# Reshaping an antibody interface with a DUF6894 protein

The starting design is an antibody Fv modelled across the loops, strand and helical face of its target, a DUF6894 domain-containing protein from Methylobacterium. All structures and outcomes here come from computation, and none has been measured.

Target sequence: MPRYHFHIIDGRTLLDPEGVELPDAAGARDEALRLVGEILRDPVQSVAFGSRWRLEATDSAGNLLLGLDLSLPVAAPAGG

Starting design: VH: EVQLQQSGAELVRPGALVKLSCKASGFTSSNARIHWVKQRPEQGLELIGWINEYYGDTIYDPKFQDKASITADTSSNTAYLQLSSLTSEDTAVYYCARKNLFRGSYWGQGTTLTVSS VL: DIKMTQSPSSMSASLGESVTITCKASRDIRDVLSWYQQKPWKSPKTLIYYADRLQDGVPSRFSGSGSGQDYSLTISSLESDDTATYYCLQGYSHPYTFGSGTKLELK

Computed backbone of the complex, before any changes:
């Protein structure tokens, strides 16, 4: 199985050197979406990455397969 | 909070086989790796390898590839380290550590293995 | 294999002082470096990951810095409980390798 890597860019690169074996690029896209969902539901990770960050899925050669840009403005919802 | 509980101390003879366990609790993410680390008496730390808990893939450092077998049981959140053909050089404390991709790591309390004839 | 050269091998310091421990990698490790604290007869405790990110529950008087091949752990406002051996680990390239450790003793 090919190996894919999922890096976070939040002002600098948080590299994923270990990666994970997945069947193909469609599988890597699915994993990227699952990881973003886990991060967004995790209050510790989502605060740590701040209001703007990006997830990049690459193959083992470093070719970009998918980029996901997250923009979560800091403006609070209207109180009530 | 994340907690890792390792199995108890083992005293075994040379040539035997042993299986150590590491049970994780208190985590909210499924995308984690369980690393196994060896520390001989008054020595530094050596990484043995890891298992991806979610996908089941494993990677071993070359010097342990014929010594160690790492497995996991996701239904019980337990990872295992099996060591074969034991010699006195395998006498050490063995630690498990759980690392999420974008977080730090948490360590178990260690399991002392003594190989004595 | 990436060699991690950790220095000093041992040091003594007084309460309230600051100390810096360094690790130099034989190749660029792209900030994939962690710092651990190990007290006698205890398991390691993670202090820092990704070179400068503080592990949850670790006091902010511990800090990491560096990039490329050169990394540092700084411990400010030293307390007697900081007596321990400190290790770095590169997780960039297999086999992952630890530094040889720095023994810190408080006077």
């Amino acid at each position: 199985m090919p190996r894919y890597h999922f890096h976070i860019i939040d002002g600098r690169t948080l590299l994923d050197p270990e990666g994970v074996e997945l069947p193909d690029a469609a599988g890597a896209r699915d994993e990227a979406l699952r990881l973003v969902g886990e991060i967004l539901r995790d209050p510790v990770q989502s605060v740590a990455f701040g209001s703007r960050w990006r997830l990049e899925a690459t193959d083992s050669a470093g070719n970009l397969l998918l980029g996901l840009d997250l923009s979560l403005p800091v403006a609070a919802p209207a109180g009530g | 909070e994340v907690q890792l509980q390792q199995s108890g101390a083992e005293l075994v003879r040379p040539g035997a086989l042993v299986k150590l366990s590491c049970k994780a609790s208190g985590f909210t993410s499924s995308n984690a790796r369980i690393h196994w680390v060896k520390q001989r008496p008054e020595q530094g730390l050596e990484l043995i390898g890891w298992i991806n808990e979610y996908y089941g893939d494993t990677i071993y450092d070359p010097k342990f590839q014929d010594k160690a077998s790492i497995t996991a049981d996701t239904s019980s959140n337990t990872a295992y380290l099996q060591l074969s053909s034991l010699t006195s050089e395998d006498t050490a404390v063995y630690y498990c550590a759980r690392k999420n991709l974008f977080r730090g790591s948490y360590w178990g309390q260690g399991t002392t293995l003594t190989v004595s004839s | 294999d990436i060699k991690m050269t950790q220095s000093p091998s041992s040091m003594s310091a007084s309460l309230g002082e600051s100390v810096t421990i360094t690790c130099k990698a034989s190749r660029d490790i792209r900030d994939v470096l962690s710092w651990y604290q190990q007290k006698p007869w205890k398991s390691p405790k993670t202090l820092i990951y990704y070179a400068d990110r503080l592990q949850d529950g670790v006091p902010s008087r511990f800090s990491g810095s560096g990039s490329g091949q050169d990394y540092s752990l700084t411990i400010s406002s030293l307390e007697s409980d900081d007596t321990a051996t400190y290790y770095c680990l590169q997780g960039y390239s297999h086999p992952y390798t630890f530094g040889s450790g720095t023994k810190l003793e408080l006077k």

Binder residues carry H: for the heavy chain or L: for the light, and are numbered sequentially along each chain, not by an antibody scheme. Residues without a prefix belong to the target.

CDR-H1 meets the helix bearing Arg34, Leu35 and Glu38, while CDR-H2 lies by Val20. CDR-H3 sets H:Phe102 against Ile8, Ile39 and Phe49. The light chain covers the loop from Asp10 to Glu18. Each candidate is compared with the working design, the best so far.

## The light-chain loops and CDR-H3

The first candidate is L:R30E + L:Y96F. L:Arg30 rests against Leu15, and L:Tyr96 hydrogen-bonds to Glu18. This binder is predicted to underperform the working design badly. It has no reliable pose to inspect, but phenylalanine lacks the hydroxyl that bonds to Glu18, and a glutamate may be unwelcome near a loop that is already acidic.

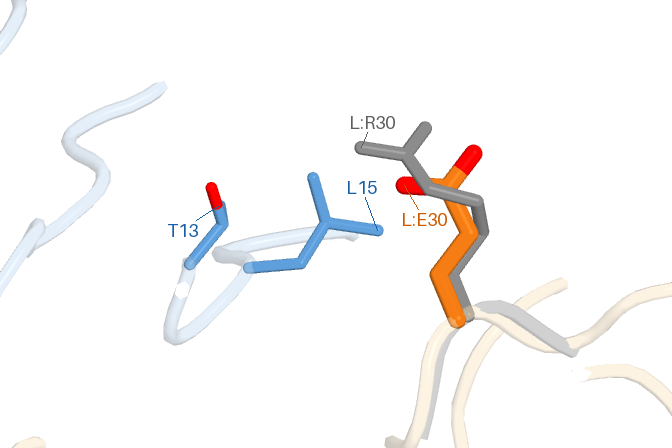
L:R30E near Thr13 and Leu15, overlaid on the earlier pose, with the old side chain gray, the new one orange and target residues blue. Only one of the repeated predictions is pictured each time, with dashes for its possible hydrogen bonds; the text counts only contacts that most of the models share.

Next is H:R103T + L:V32Y. H:Arg103 forms a salt bridge with Asp42 and touches Val44 and Gln45; L:Val32 sits against Leu15 and Pro17. Under these changes, predicted binding is far worse. Again the model cannot place the binder with confidence.

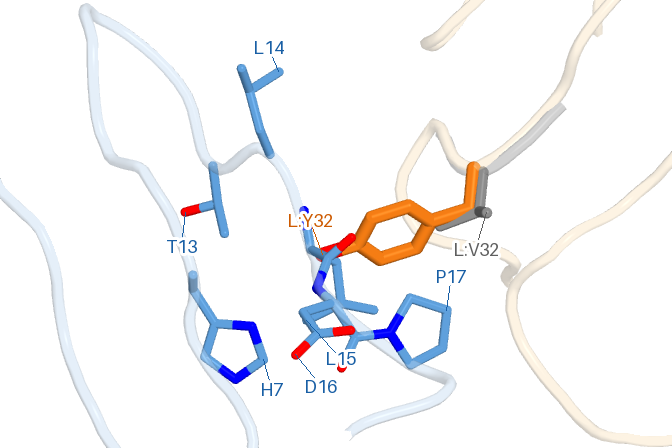
L:V32Y overlaid on the earlier pose, beside His7 and the loop from Thr13 to Pro17.

If H:R103T is made alone, replacing that same arginine, binding is expected to be better, and the change joins the working design. Threonine touches only Gln45, so the salt bridge appears dispensable, perhaps because it poorly repays immobilizing a long side chain. By inference, L:V32Y caused the previous loss, possibly through crowding.

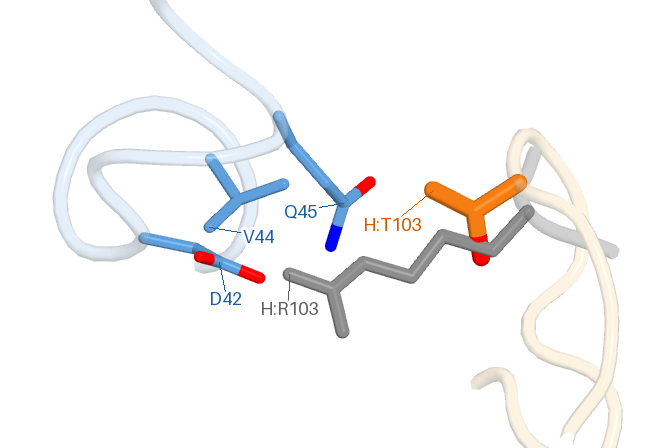
H:R103T with Asp42, Val44 and Gln45.

## The CDR2 loops

In H:D57Y + L:R53K, H:Asp57 now only grazes Val20 and Glu21, while L:Arg53 pairs with Asp10 and lies against Leu14, near the like-charged Arg12. The variant is predicted to bind much worse. Tyrosine merely brushes Glu21; lysine keeps the Asp10 and Leu14 contacts and bonds to the Ala48 backbone. Heavy-chain contacts with Gly19, Leu35 and Glu38 disappear, suggesting a disturbance beyond the changed sites.

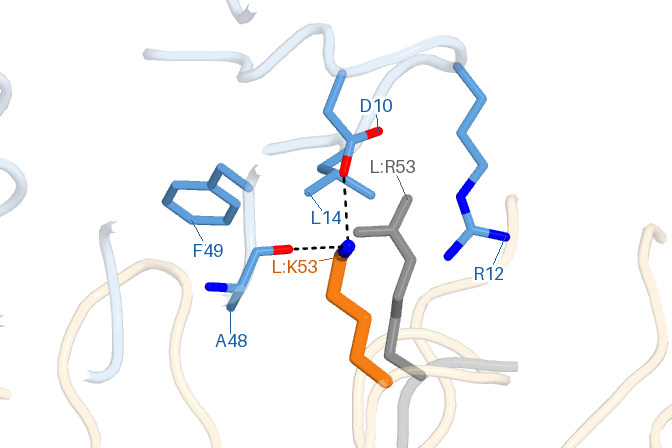
L:R53K among Asp10, Arg12, Leu14, Ala48 and Phe49.

H:D57Y + L:R30Y replaces the same aspartate and the arginine beside Leu15. This binder is predicted to fall far short of the working design, and its pose is uncertain. Both changes alter positions involved in earlier large losses, so neither can be singled out.

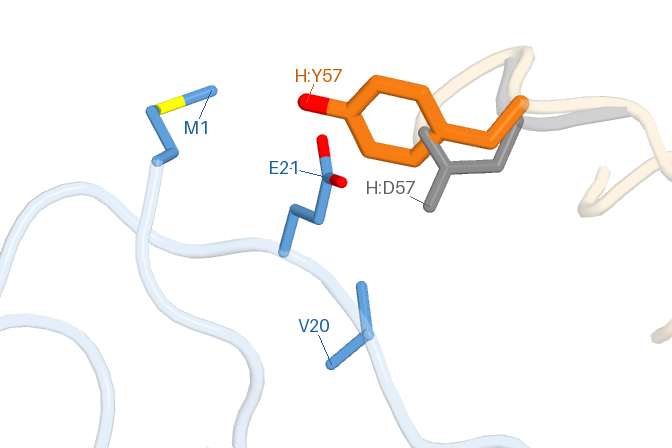
H:D57Y overlaid on the earlier pose, near Met1, Val20 and Glu21.

The next candidate is H:S30T + H:I59L + L:Y50V. H:Ser30 hydrogen-bonds to Arg34 and Glu38, H:Ile59 skims Glu18, and L:Tyr50 covers Leu14 and Leu15 while bonding to the Leu15 backbone. Under these changes, modelled binding is worse. Threonine and valine retain only their own backbone bonds, to Glu38 and Arg12 respectively, and leucine makes no lasting contact. Lost side-chain interactions at either end of the interface could explain the decline.

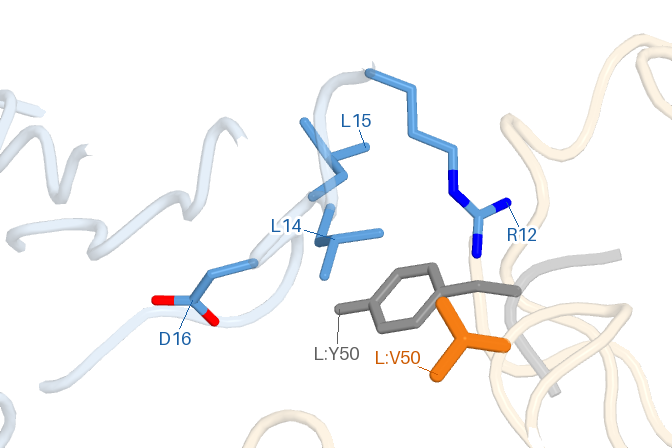
L:Y50V beside Arg12, Leu14, Leu15 and Asp16.

## The central strand and neighboring helix

H:L101T + H:F102L alters CDR-H3, where H:Leu101 touches Asp16 and H:Phe102 lies against Phe6, His7, Ile8 and Phe49. If both are made, binding is expected to be much poorer. Threonine still meets Asp16, but leucine reaches only Ile8, suggesting that a flat ring fills this site better.

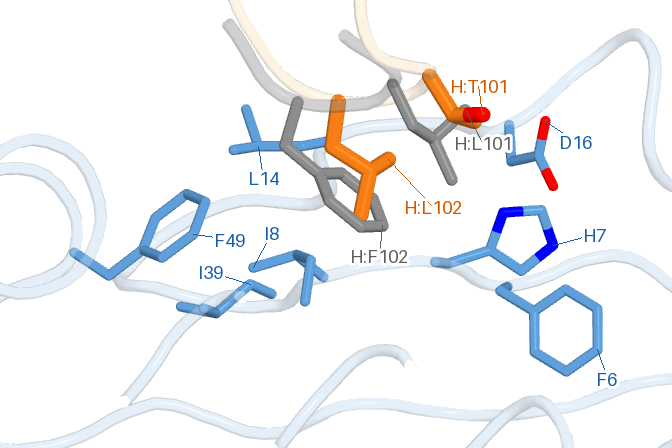
H:F102L + H:L101T with Phe6, His7, Ile8, Asp16 and Phe49.

In H:S29N + H:N31H, the serine hydrogen-bonds to Glu38 and the asparagine touches Leu35. The variant is predicted to bind better and becomes the working design. H:Asn29 rests against Glu38, while H:His31 fits among Phe6, Val20 and Leu35 and hydrogen-bonds to Glu31. A polar ring plausibly suits this partly greasy, partly acidic patch, although the two changes share the credit.

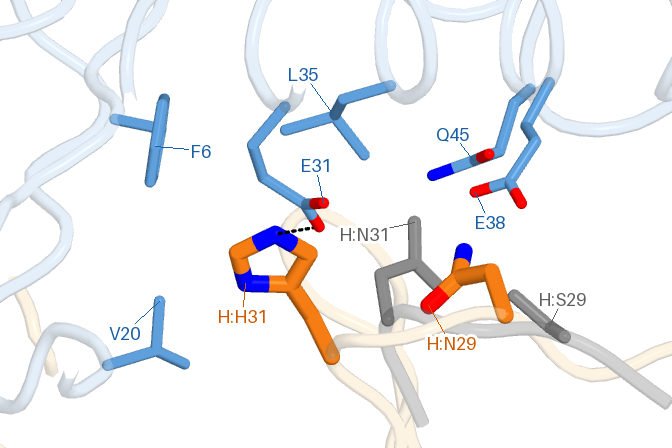
H:N31H + H:S29N with Phe6, Val20, Glu31, Leu35 and Glu38.

H:N52R + H:F102H replaces an asparagine that scarcely reaches Val20 and the central phenylalanine, which now also touches Leu14 and Ile39. This binder is predicted to outbind the working design, and both changes stay. H:Arg52 lies along Val20 and bonds to the Gly19 backbone, despite the nearby positive Arg3. H:His102 keeps a ring against Ile8, Leu14 and Phe49 and adds a bond to the Phe6 backbone. Either new backbone bond may contribute.

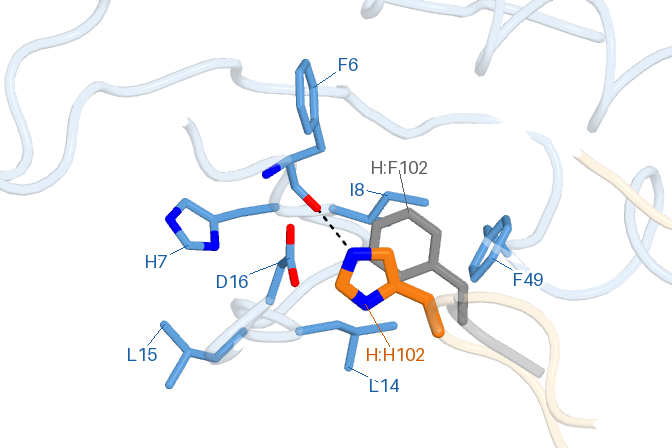
H:F102H with Phe6, Ile8, Leu14, Asp16 and Phe49.

## The helical face and the Leu14 loop

H:S30L + L:Y50L changes a serine now bonded to Glu31 and Glu38, and the tyrosine spanning Arg12 to Leu15. Under this pair, predicted binding is worse. H:Leu30 touches Arg34 and Glu38, and L:Leu50 touches Leu14, but neither side chain can hydrogen-bond. Nonpolar contact seems an inadequate substitute at one or both sites.

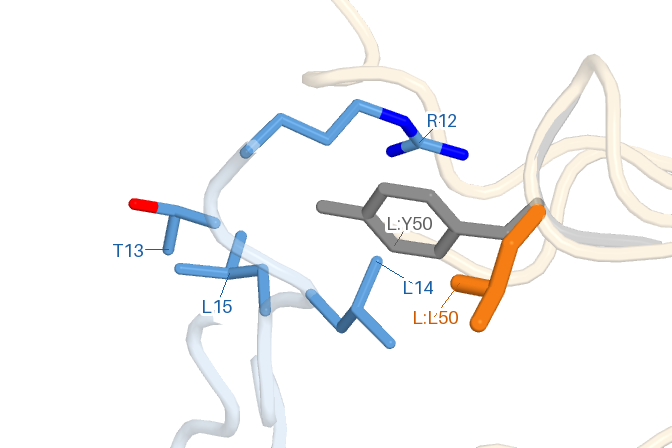
L:Y50L beside Arg12, Thr13, Leu14 and Leu15.

In H:Y55H + H:N100Y + L:D52G, H:Tyr55 touches Val20 and Leu22 and bonds to Glu31, H:Asn100 meets Gln45, and L:Asp52 pairs with Arg12. If these changes are made, binding is expected to be better, so all three carry forward. Histidine keeps Val20 and Glu31, tyrosine keeps Gln45, and glycine gives up the salt bridge. The contacts do not explain the gain.

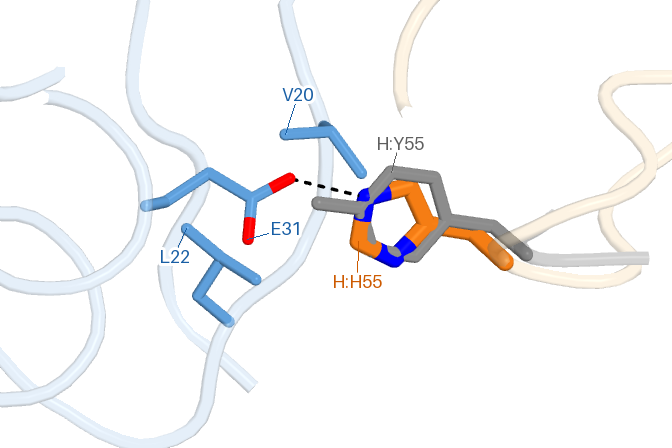
H:Y55H with Val20, Leu22 and Glu31.

H:H31G + H:Y100K + L:V32W replaces the histidine between Phe6 and Glu31, the tyrosine at Gln45, and the valine against Leu15 and Pro17. The variant is predicted to bind far worse. Lysine gains a salt bridge with Asp42, and tryptophan keeps the valine's partners while bonding to the Leu15 backbone. Glycine, however, vacates the histidine's site, a plausible but unisolated cause.

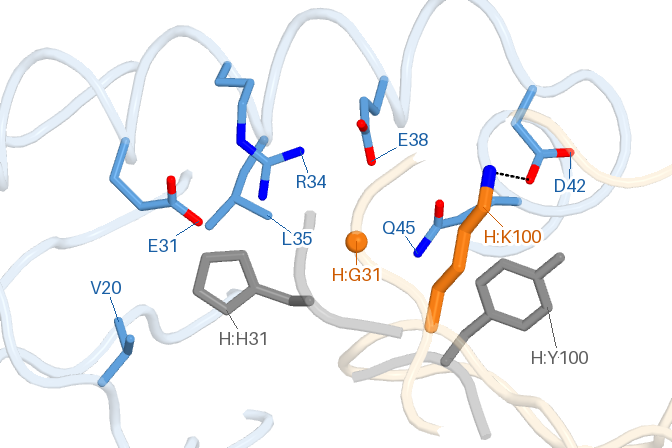
H:H31G + H:Y100K with Val20, Glu31, Leu35, Asp42 and Gln45.

Next comes H:Y106L + L:Y50W + L:D56G. H:Tyr106 grazes Val44, L:Asp56 rests against it, and L:Tyr50 holds Leu14 and Leu15. This binder is predicted to underperform the working design. Leucine and glycine leave Val44. Tryptophan covers Leu14 and Leu15 but lacks the bond to the Leu15 backbone, and L:Val32 and L:Tyr92 lose loop contacts, perhaps displaced by the larger ring.

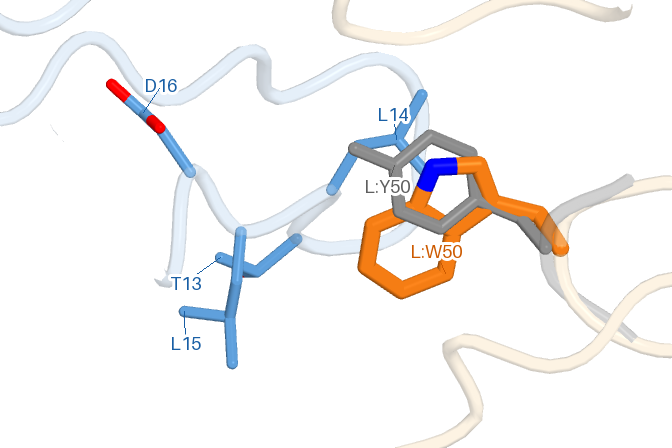
L:Y50W beside Thr13, Leu14, Leu15 and Asp16.

## Aromatic residues across the interface

In H:Y54F + L:G91L, H:Tyr54 lies against Arg34 and hydrogen-bonds to it, while L:Gly91 just reaches Pro17. Under these changes, modelled binding is essentially unaffected, and the working design stands. Phenylalanine keeps the ring contact and leucine only brushes Pro17, so the hydroxyl appears to add little.

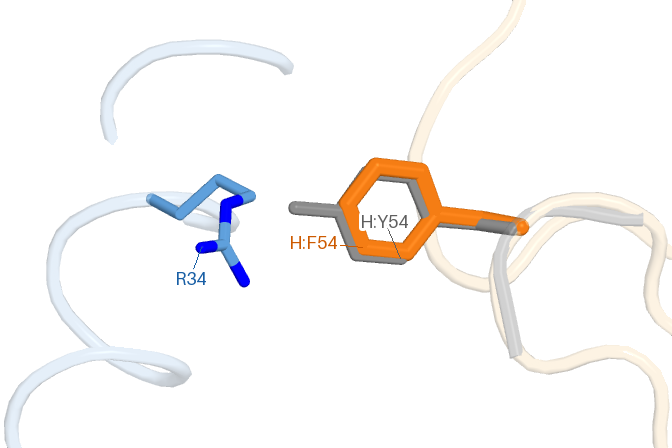
H:Y54F beside Arg34.

L:Y50E changes only the tyrosine that covers Leu14 and Leu15 and bonds to the Leu15 backbone. If it is made, binding is expected to be poorer. Glutamate retains just Leu14. Valine, leucine and tryptophan also lacked the Leu15 bond, suggesting that this position needs ring and hydroxyl together.

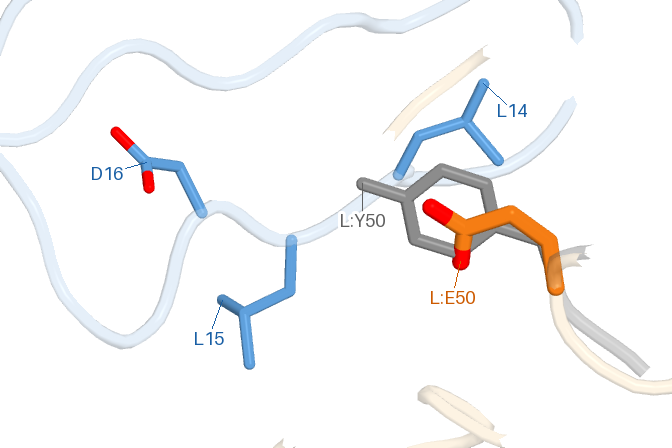
L:Y50E with Leu14, Leu15 and Asp16.

H:Y54F + H:Y100H + L:R53T changes the tyrosines at Arg34 and Gln45 and the arginine paired with Asp10. The variant is predicted to bind worse. Phenylalanine stays against Arg34, and histidine adds a bond to Gln45. Threonine bonds to Arg12 but abandons Asp10 and Leu14, while L:Asp31 loses its salt bridge with Arg12. Since H:Y54F seemed tolerated, these light-chain losses are a reasonable suspect.

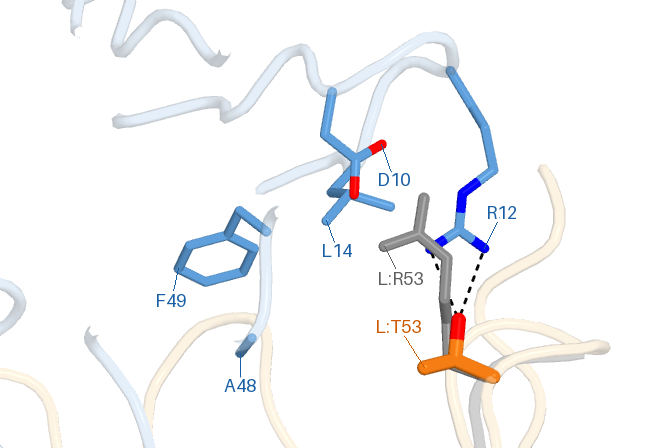
L:R53T among Asp10, Arg12, Leu14, Ala48 and Phe49.

In H:F27Y + H:H31M, H:Phe27 lies against Arg41 and Asp42, and H:His31 touches Phe6, Val20 and Leu35 while bonding to Glu31. This binder is predicted to match the working design, which is retained. Tyrosine keeps the same partners, methionine holds Val20 and Leu35, and H:Ser30 picks up a bond to Glu31. Filling H:31 may therefore matter more than having a ring there.

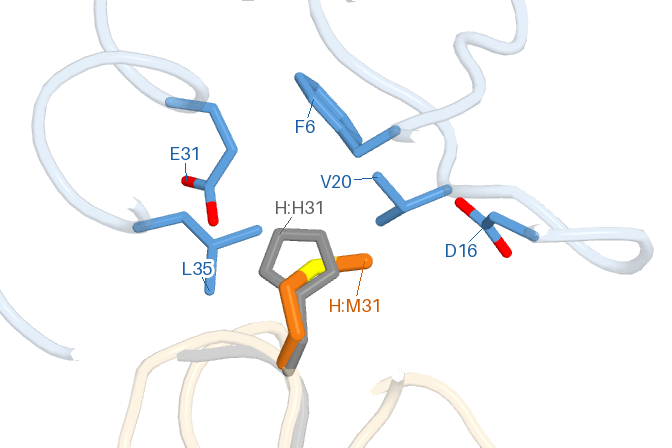
H:H31M with Phe6, Asp16, Val20, Glu31 and Leu35.

## The assembled interface

The best design carries H:S29N + H:N31H + H:N52R + H:Y55H + H:N100Y + H:F102H + H:R103T + L:D52G. It is predicted to bind far better than the start, with a confidently modelled interface.

Final design: VH: EVQLQQSGAELVRPGALVKLSCKASGFTNSHARIHWVKQRPEQGLELIGWIREYHGDTIYDPKFQDKASITADTSSNTAYLQLSSLTSEDTAVYYCARKYLHTGSYWGQGTTLTVSS VL: DIKMTQSPSSMSASLGESVTITCKASRDIRDVLSWYQQKPWKSPKTLIYYAGRLQDGVPSRFSGSGSGQDYSLTISSLESDDTATYYCLQGYSHPYTFGSGTKLELK

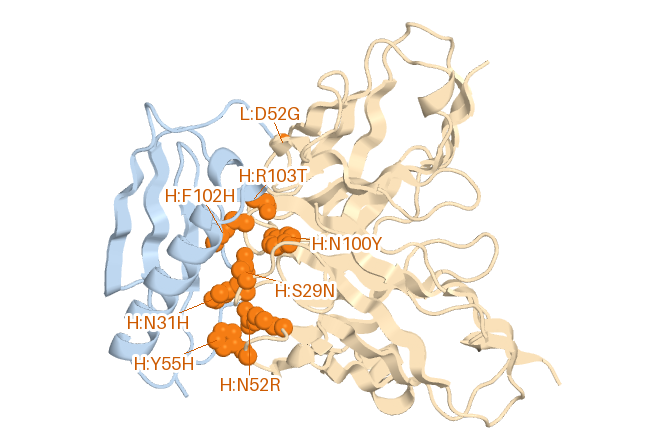
The whole final complex, with the target pale blue, the binder pale orange and side chains that differ from the start as orange spheres.

## What the target wants from a binder

The predictions favor a ring at H:102 against Ile8 and Phe49, with histidine also able to bond to the Phe6 backbone. They favor histidine or methionine at H:31 against Val20 and Leu35, serine at H:30 for Glu38, and threonine over arginine at H:103. The best design also uses H:Arg52 and H:His55 to combine contact at Val20 with hydrogen bonds to Gly19 and Glu31.

On the light chain, the clearest preference is tyrosine at L:50, covering Leu14 and Leu15 and bonding to the backbone. Less certainly, because they were changed only in combination, the predictions favor keeping L:Arg53 by Asp10, L:Arg30 by Leu15 and L:Tyr96 by Glu18.

They argue against large aromatics at L:32, tyrosine at H:57, and shrinking H:31 to glycine or H:102 to leucine. Salt bridges to Asp42, or from L:52 to Arg12, appear optional. Overall, the predictions favor side chains that cover this target's hydrophobic patches while hydrogen-bonding to the backbone or acidic groups beside them.